Interviewer: How does an antibody grip a surface where greasy side chains lie among charged ones, many of them acidic? That is the problem posed by this site on a DUF6894 domain-containing protein from an unclassified Mesorhizobium.

The target sequence is: MPRYFFDFHNDGEESTDDEGSEWESQQDAIDEAVRALVEITRELLPGTQQKELALRVFDDARGPVATATIRFEVTT

The starting antibody Fv is: VH: EVQLQQSGAELVRPGALVKLSCKASGFSSNLYREHWVKQRPEQGLEWIGWISLYSGRTIYDPRFRGKASITADTSSNTAYLQLSSLTSEDAAVYYCATRGLLEGRSPLYWGQGTTLTVSA VL: DIQMTQSPSSLFASLGGKVTITCKASQDISNYLAWFQHKPGKGPRLLIHYASTLKPGIPSRFSGSGSGRDYSFSISNLEPEDIATYYCLQYSSRWTFGGGTKLEIK

Structure prediction before any mutation:
Amino acid sequence: MPRYFFDFHNDGEESTDDEGSEWESQQDAIDEAVRALVEITRELLPGTQQKELALRVFDDARGPVATATIRFEVTT
Amino acid sequence: EVQLQQSGAELVRPGALVKLSCKASGFSSNLYREHWVKQRPEQGLEWIGWISLYSGRTIYDPRFRGKASITADTSSNTAYLQLSSLTSEDAAVYYCATRGLLEGRSPLYWGQGTTLTVSA
Amino acid sequence: DIQMTQSPSSLFASLGGKVTITCKASQDISNYLAWFQHKPGKGPRLLIHYASTLKPGIPSRFSGSGSGRDYSFSISNLEPEDIATYYCLQYSSRWTFGGGTKLEIK
Repeated sequence: MPRYFFDFHNDGEESTDDEGSEWESQQDAIDEAVRALVEITRELLPGTQQKELALRVFDDARGPVATATIRFEVTT
Repeated sequence: EVQLQQSGAELVRPGALVKLSCKASGFSSNLYREHWVKQRPEQGLEWIGWISLYSGRTIYDPRFRGKASITADTSSNTAYLQLSSLTSEDAAVYYCATRGLLEGRSPLYWGQGTTLTVSA
Repeated sequence: DIQMTQSPSSLFASLGGKVTITCKASQDISNYLAWFQHKPGKGPRLLIHYASTLKPGIPSRFSGSGSGRDYSFSISNLEPEDIATYYCLQYSSRWTFGGGTKLEIK
């Protein structure tokens, strides 16, 4: 199965995925990034007024595939 | 492959405090939660709570608030379960389990268990 | 909290036979359901996650199905090593477990 890499962005802090994981298709990898991002966001809320989270998806050659992003802001 | 190694069996006295550990290996990131589960004979399995290795956030079952405290050392990928004011009802096998947020097809891994005995 | 009702609480079966265990959730859990095997003195062994996905390395005689609130787990071609207690776990929210099914084989 193809291998994909998921780099995580949290308000300017980045974590590189050096190991990756196998997915049957590119769309499956993108869907997992979206699902994981929702889970992480739920973990951090409530309790913040502003947050930007992203998962950057790369293929086996470290070519960019997609970026899933959640931006959250409370304005008053 | 993700593996969870739990600390060894504990024999403690009533009223004491104990701290159990669970070390995770095989994760490439800290994007996972470490769960604690209690098993007594004839009682089935009881979820205690989890800690996020990423955020440090904890969630507890209300029945364990005041009894259990879950902490972690993210530099060593080790989570801890502290149990206070021990009674015979706390004597059980305690499991850690993990759910990775980016682990693809196998998001659930279990430790081998730690037996806690509370002697009179 | 989501209640998990597991049936039956115990089973007797023959070698080479088939058994089926069910779990019903008190609300829709969207396939966030795992099945695991537990033997005394050992850690739990994950068999199936996401209702029907077999963990790599687990024999294909284990299977899971279901959706929404209603889930099933089956073991075919029963072997002596399958003597254990089996649990479902919902992980869509705070974890809750089924009451367990003790399997005995003759």

Designer: It has to bury the nonpolar patch while giving nearby charges a partner or access to water. Our structures and binding outcomes are computational estimates, and none has been measured. Numbering is sequential along each chain.

At the start, heavy-chain L31, Y54, L101 and L102 cover the target's F6 and F8, on strands, and its helical I40, among others. Heavy-chain R33 and R99 form salt bridges to the target's E39, while heavy-chain R33, S52 and S55 engage its E43. Each step is compared with the template, the best design so far.

Interviewer: What comes of heavy-chain G26→Y, S52→G, R99→G and L101→F?

Designer: They rank about level, so the template stays. In a shifted pose, the phenylalanine in CDR-H3 reaches the target's F8, A36 and L55 as well as I40, but the glycines give up bonds to its E43 and E39. Gains and losses may cancel.

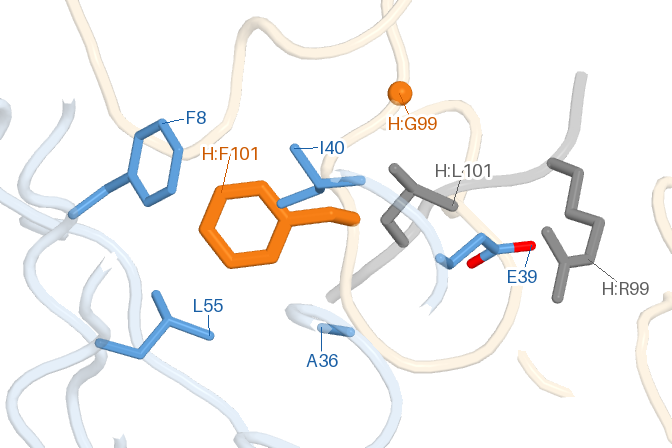
Heavy-chain L101→F and R99→G near target F8, E39 and I40, with old side chains gray, new ones orange and target residues blue. The close-ups each come from a single predicted structure, whose polar contacts are dashed; a bond that most other predictions lack is treated as absent in the text.

Interviewer: And heavy-chain L31→R, S55→P and L102→V?

Designer: That ranks worse, with no reliable placement on the target. Plausibly, arginine suits the greasy patch poorly, proline lacks the hydroxyl for target E43, and valine has less reach toward target F6.

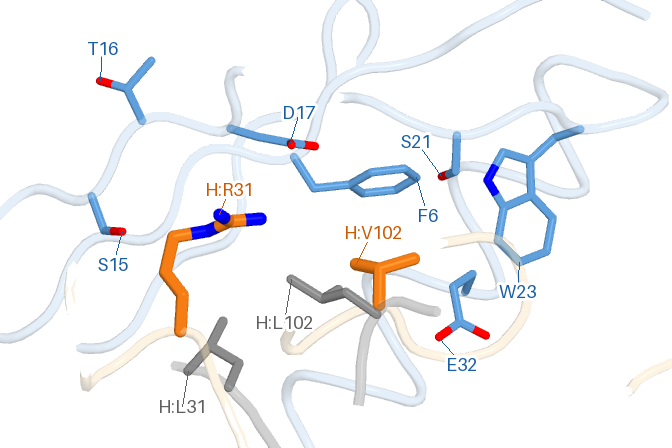
Heavy-chain L102→V and L31→R near target F6, D17 and W23.

Interviewer: What about heavy-chain L31→T, S52→L, R99→G and R105→P?

Designer: Binding is predicted to be weaker. The pose is uncertain, so I can only say that the old residues supplied nonpolar contact with target F8 and I40 and polar bonds to its E43 and E39.

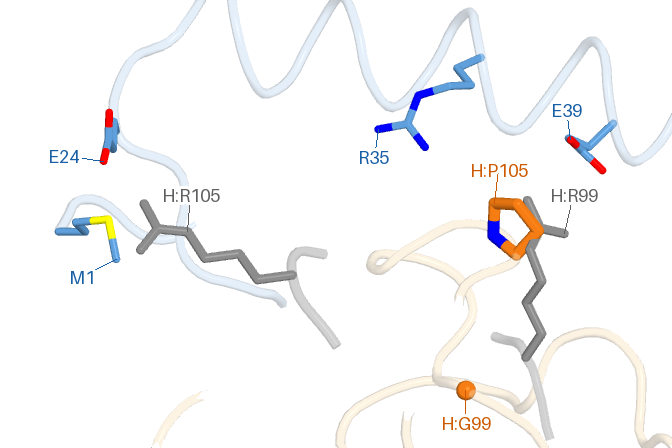
Heavy-chain R105→P and R99→G laid onto the earlier pose, near target E24, R35 and E39.

Interviewer: Suppose we take heavy-chain R33→Q, L102→I and E103→D, with light-chain R94→E?

Designer: This is predicted to bind far more tightly and becomes the template. In CDR-H1, glutamine trades salt bridges for a hydrogen bond to target E43. In CDR-H3, isoleucine keeps the target's F6 and L55 and adds its A36 and I40. Aspartate rests against target S21 and W23, where glutamate had no steady contact.

The backbone of that heavy-chain loop also gains hydrogen bonds to target E32 and R35, although the aspartate's charge lies near E32. The light-chain glutamate has no steady partner. A better-seated loop is a likely explanation, but no replacement can claim the credit alone.

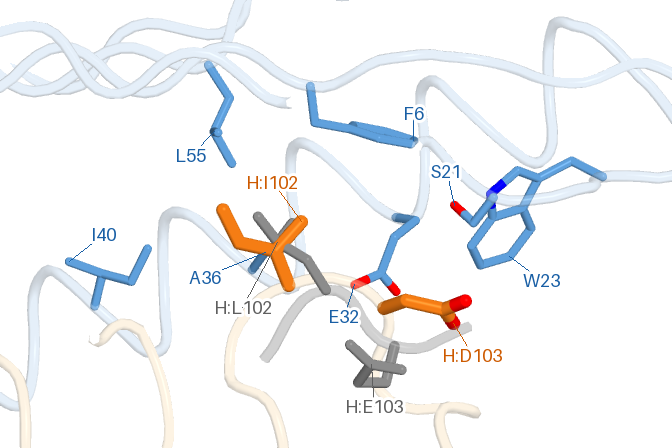
Heavy-chain L102→I and E103→D near target F6, W23, E32 and I40.

Interviewer: How does that template respond to heavy-chain S55→N and R105→I?

Designer: The variant is far inferior by the score. Asparagine in CDR-H2 bonds to the backbone of target E43, where serine engaged its side chain. Isoleucine still touches target W23 but cannot supply arginine's hydrogen bond to the target's E22 backbone. Either change could matter.

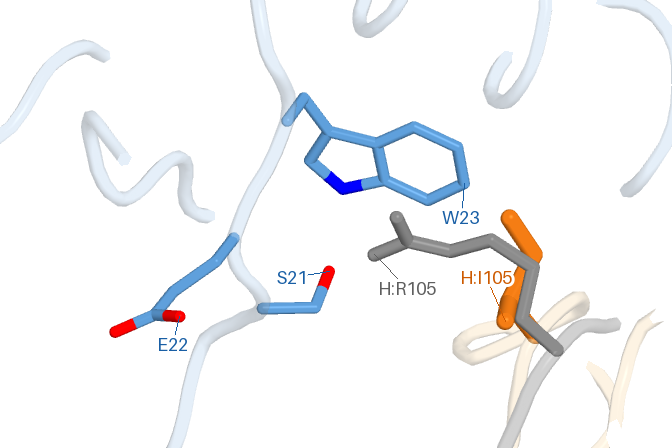
Heavy-chain R105→I beside target S21, E22 and W23.

Interviewer: What happens with heavy-chain S28→T and S29→N?

Designer: They rank better and join the template. Threonine only grazes target E19, as serine did, and asparagine finds no steady partner. The contacts don't explain this gain.

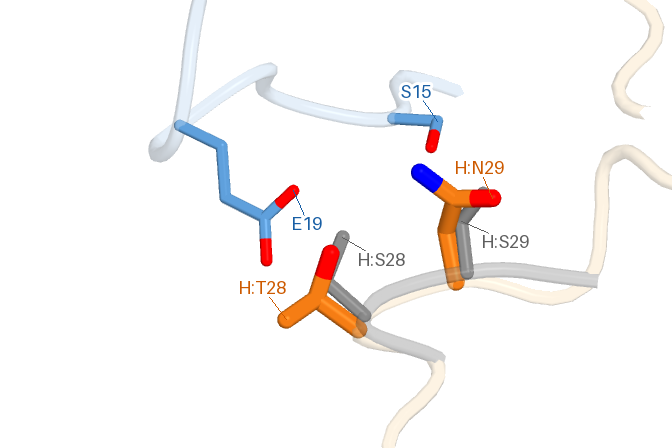
Heavy-chain S28→T and S29→N near target S15 and E19.

Interviewer: Take heavy-chain S55→G, I102→E, D103→W and G104→S.

Designer: Predicted binding is far weaker, and the complex has no dependable arrangement. Putting a charge where isoleucine met target F6, A36 and I40 is probably costly. The hydroxyl serving target E43 also goes, and larger residues may disturb the loop beside target E32.

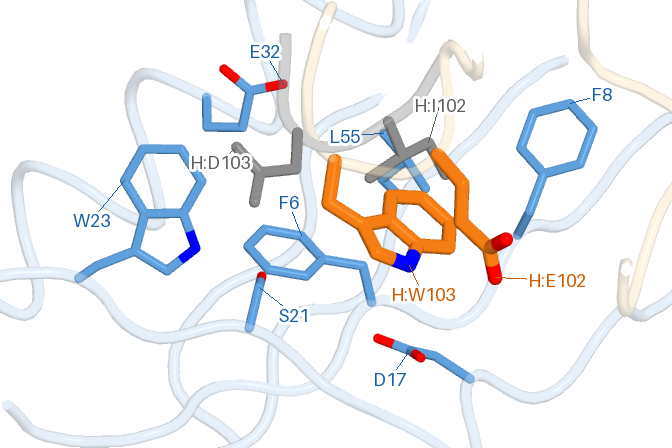
Heavy-chain D103→W and I102→E near target F6, W23 and E32.

Interviewer: And heavy-chain L31→I and R99→K, with light-chain E94→N?

Designer: Those rank worse. The pose moves, and none of the new residues holds a steady contact. Leucine's contact with target F8 disappears, as does a salt bridge that light-chain E94 makes to target R42 in the current template. Isoleucine branches earlier than leucine, so shape may matter here.

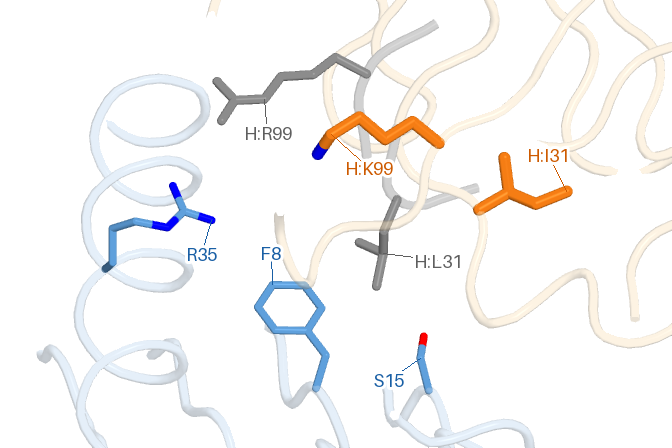
Heavy-chain L31→I and R99→K near target F8, S15 and R35.

Interviewer: What if heavy-chain R99→K comes with G104→N?

Designer: The pair is inferior by the score. Lysine forms a salt bridge with target E39, where arginine sat near the like charge of target R35. Asparagine keeps the backbone bond to target E32 and touches R35. These seemingly favorable contacts don't explain the loss, though the loop may need glycine's flexibility.

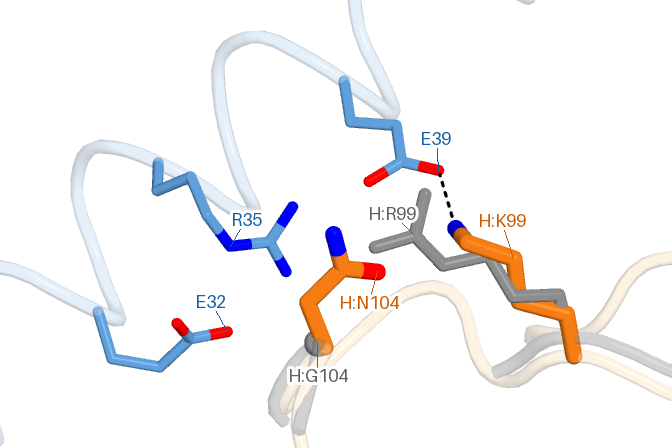
Heavy-chain G104→N and R99→K near target E32, R35 and E39.

Interviewer: How do heavy-chain Y54→T and I102→Y fare?

Designer: They rank far worse, leaving the binding position unresolved. Threonine is probably too short to copy tyrosine, which lay against target F8 and L44 and hydrogen-bonded to its N10. The new tyrosine may also crowd the space beside target F6.

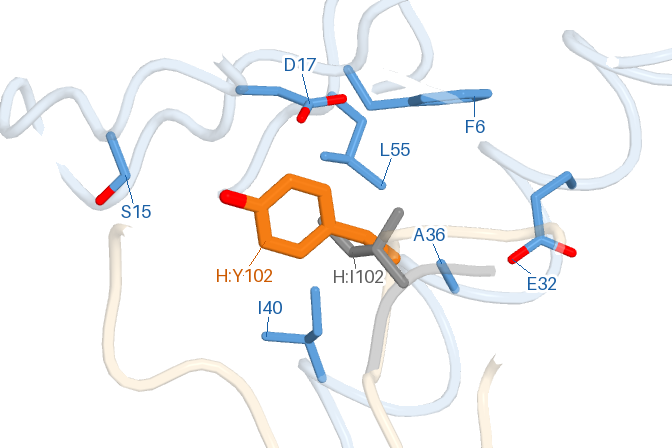
Heavy-chain I102→Y near target F6, A36, I40 and L55.

Interviewer: Consider heavy-chain T28→K, S55→R, L101→E and R105→K.

Designer: This variant is predicted to bind far more weakly, and no trustworthy pose emerges. Leucine lay against target I40 and E43, so glutamate there would face both grease and a like charge. That is one suspect, since the residues bonding to target E43 and the E22 backbone change too.

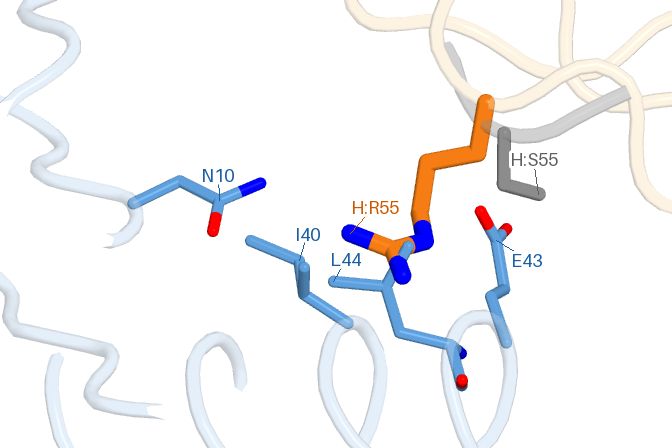
Heavy-chain S55→R laid onto the earlier pose, near target N10, E43 and L44.

Interviewer: What of heavy-chain Q33→E, D103→S and R105→K?

Designer: They are far inferior by the score. Glutamate replaces a hydrogen bond to target E43 with likely repulsion. The pose shifts, serine bonds to target D17, and the old residues' contacts with target W23 and E22 are lost. Lysine keeps arginine's charge without keeping its partners.

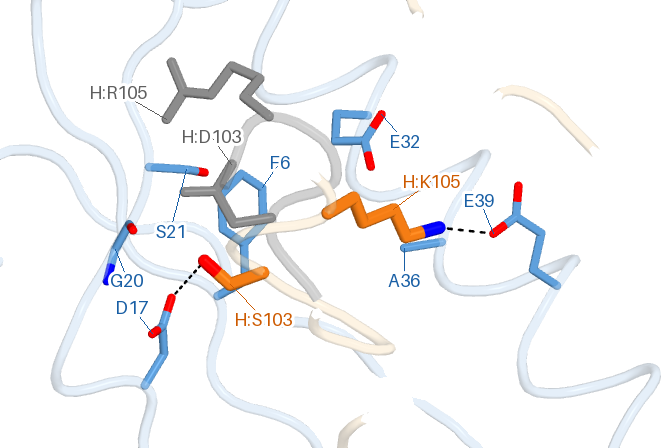
Heavy-chain D103→S and R105→K, with the old binder laid onto the new pose, near target D17, E32 and E39.

Interviewer: And heavy-chain S52→N with D103→Y?

Designer: That step ranks far worse. Asparagine still bonds to target E43, but neighboring heavy-chain S55 loses its hold there, perhaps through crowding. Tyrosine retains the backbone bond to target E32 but loses aspartate's contact with target W23.

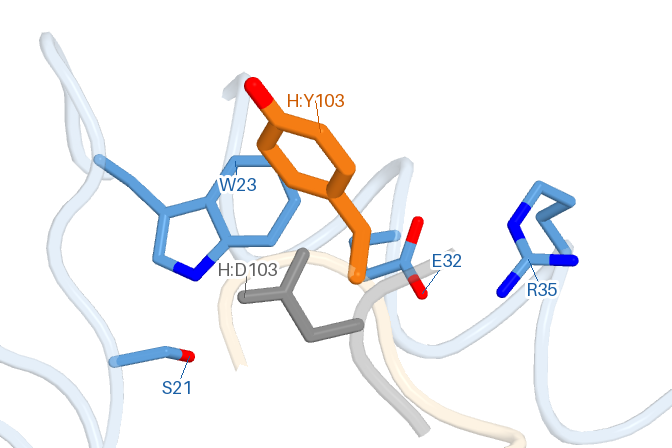
Heavy-chain D103→Y near target S21, W23, E32 and R35.

Interviewer: What do heavy-chain L31→Q, R57→H, I102→F and D103→F do?

Designer: Predicted binding weakens greatly. Glutamine leaves target F8 for S15, and histidine loses arginine's bond to the target's L45 backbone. The phenylalanines find target F6, F8 and I40, yet CDR-H3 loses backbone bonds to target E32 and R35. Added bulk may unseat the loop.

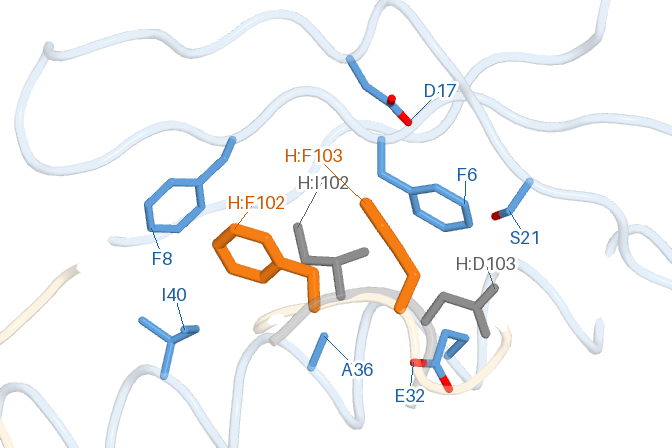
Heavy-chain I102→F and D103→F near target F6, F8, E32 and I40.

Interviewer: How about heavy-chain L31→T and S55→A?

Designer: The result ranks far worse. Threonine loses leucine's contact with target F8, and alanine touches target E43 without a hydrogen bond. Several CDR-H3 contacts fade as well. A new salt bridge from heavy-chain R99 to target E39 apparently cannot compensate.

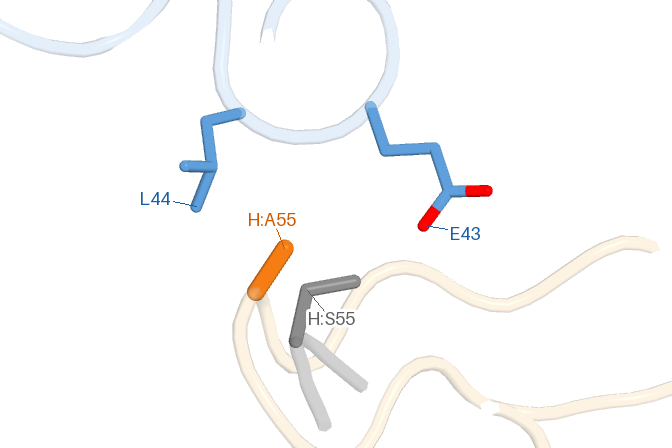
Heavy-chain S55→A beside target E43 and L44.

Interviewer: Take heavy-chain L31→V, Y54→V and D103→E.

Designer: The design is far inferior by the score. In an altered pose, the first valine has no steady contact. The second reaches target F8 and I40 but loses tyrosine's partners, target N10 and L44. Glutamate keeps target S21 and loses W23 and E32. Even modest changes in length may upset the fit.

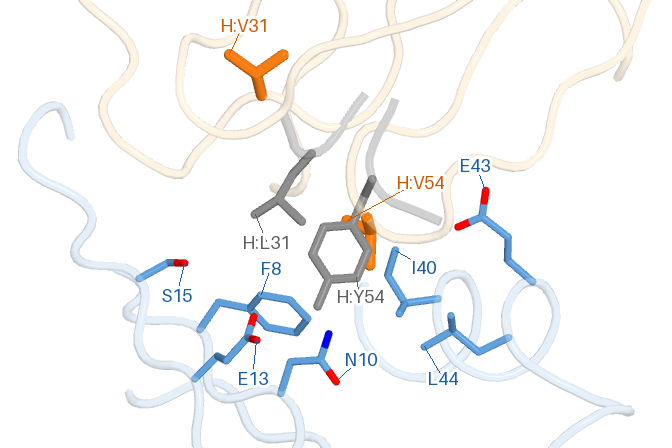
Heavy-chain Y54→V and L31→V near target F8, N10, I40 and L44.

Interviewer: What follows from heavy-chain Y54→N, S55→R and L101→F?

Designer: They are predicted to bind far more weakly. The pose changes, and asparagine keeps target L44 but loses F8 and N10. Arginine bonds to the target's backbone at E43 and P46 instead of pairing with the acid. Phenylalanine covers target I40, but the backbone bond to target R35 goes. Phenylalanine here also appeared in the step that ranked level, so it need not be the cause.

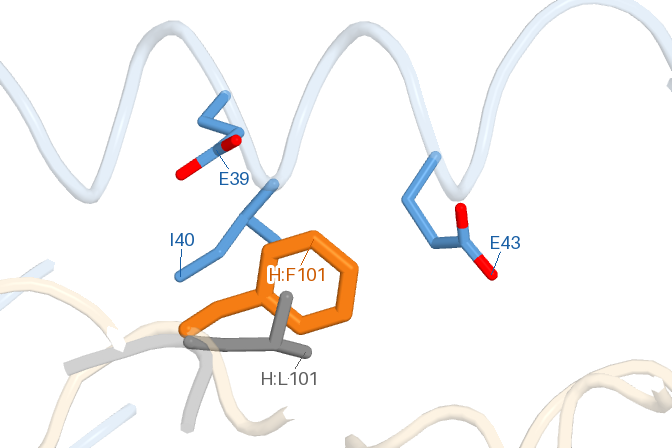
Heavy-chain L101→F near target E39, I40 and E43.

Interviewer: And heavy-chain S52→G and G100→A, with light-chain S93→N?

Designer: This is superior by the score and becomes the template. Glycine gives up a hydrogen bond to target E43, and the other new residues make no steady contact. Elsewhere, heavy-chain R99 and L101 engage target E39, while heavy-chain D103 loses its backbone bond to target E32 and lies near its charge. A subtle reseating of the loop might help, but the cause isn't isolated.

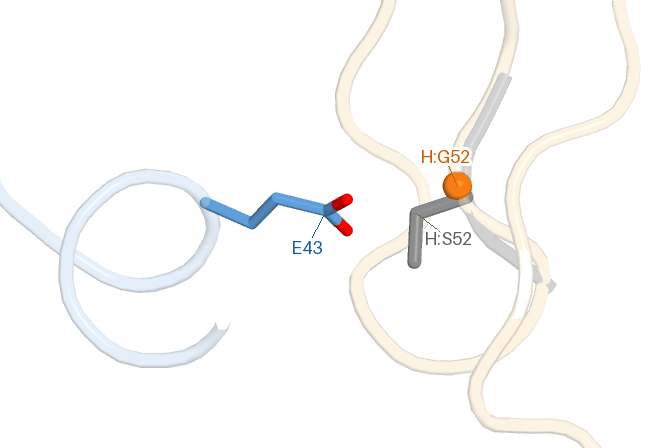
Heavy-chain S52→G beside target E43.

Interviewer: Which design is best overall?

Designer: That last one, which ranks far better than the start and has a confidently predicted interface. It carries heavy-chain S28→T, S29→N, R33→Q, S52→G, G100→A, L102→I and E103→D, with light-chain S93→N and R94→E.

Its sequence is: VH: EVQLQQSGAELVRPGALVKLSCKASGFTNNLYQEHWVKQRPEQGLEWIGWIGLYSGRTIYDPRFRGKASITADTSSNTAYLQLSSLTSEDAAVYYCATRALIDGRSPLYWGQGTTLTVSA VL: DIQMTQSPSSLFASLGGKVTITCKASQDISNYLAWFQHKPGKGPRLLIHYASTLKPGIPSRFSGSGSGRDYSFSISNLEPEDIATYYCLQYSNEWTFGGGTKLEIK

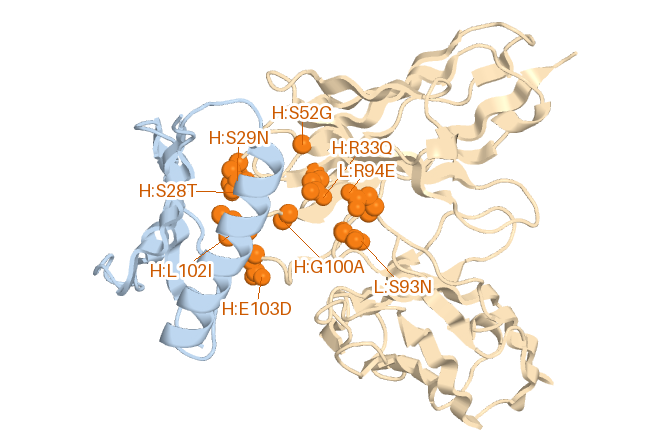
The whole final complex, with the target pale blue, the binder pale orange and side chains that differ from the start as orange spheres.

Interviewer: So what does this target want from a binder?

Designer: The predictions favor closely fitted nonpolar side chains: heavy-chain L31 against target F8, heavy-chain L101 against target I40, and heavy-chain I102 among target F6, A36, I40 and L55. Heavy-chain Y54 adds a ring for target F8 and L44 and a hydroxyl for its N10.

Around that core, they favor neutral hydrogen-bond donors, heavy-chain Q33 and S55, for target E43. Heavy-chain R57 and R105 reach the target's backbone, and heavy-chain R99 pairs with its E39. Compact heavy-chain D103 and G104 suit the stretch by target W23 and E32, while light-chain Y32 meets target R35.

They argue against acids at heavy-chain 33, 101 or 102, aromatic rings at heavy-chain 102 or 103, and giving up heavy-chain L31, Y54 or S55. Because the replacements came in groups, these are patterns across variants, and each single position's contribution remains an inference.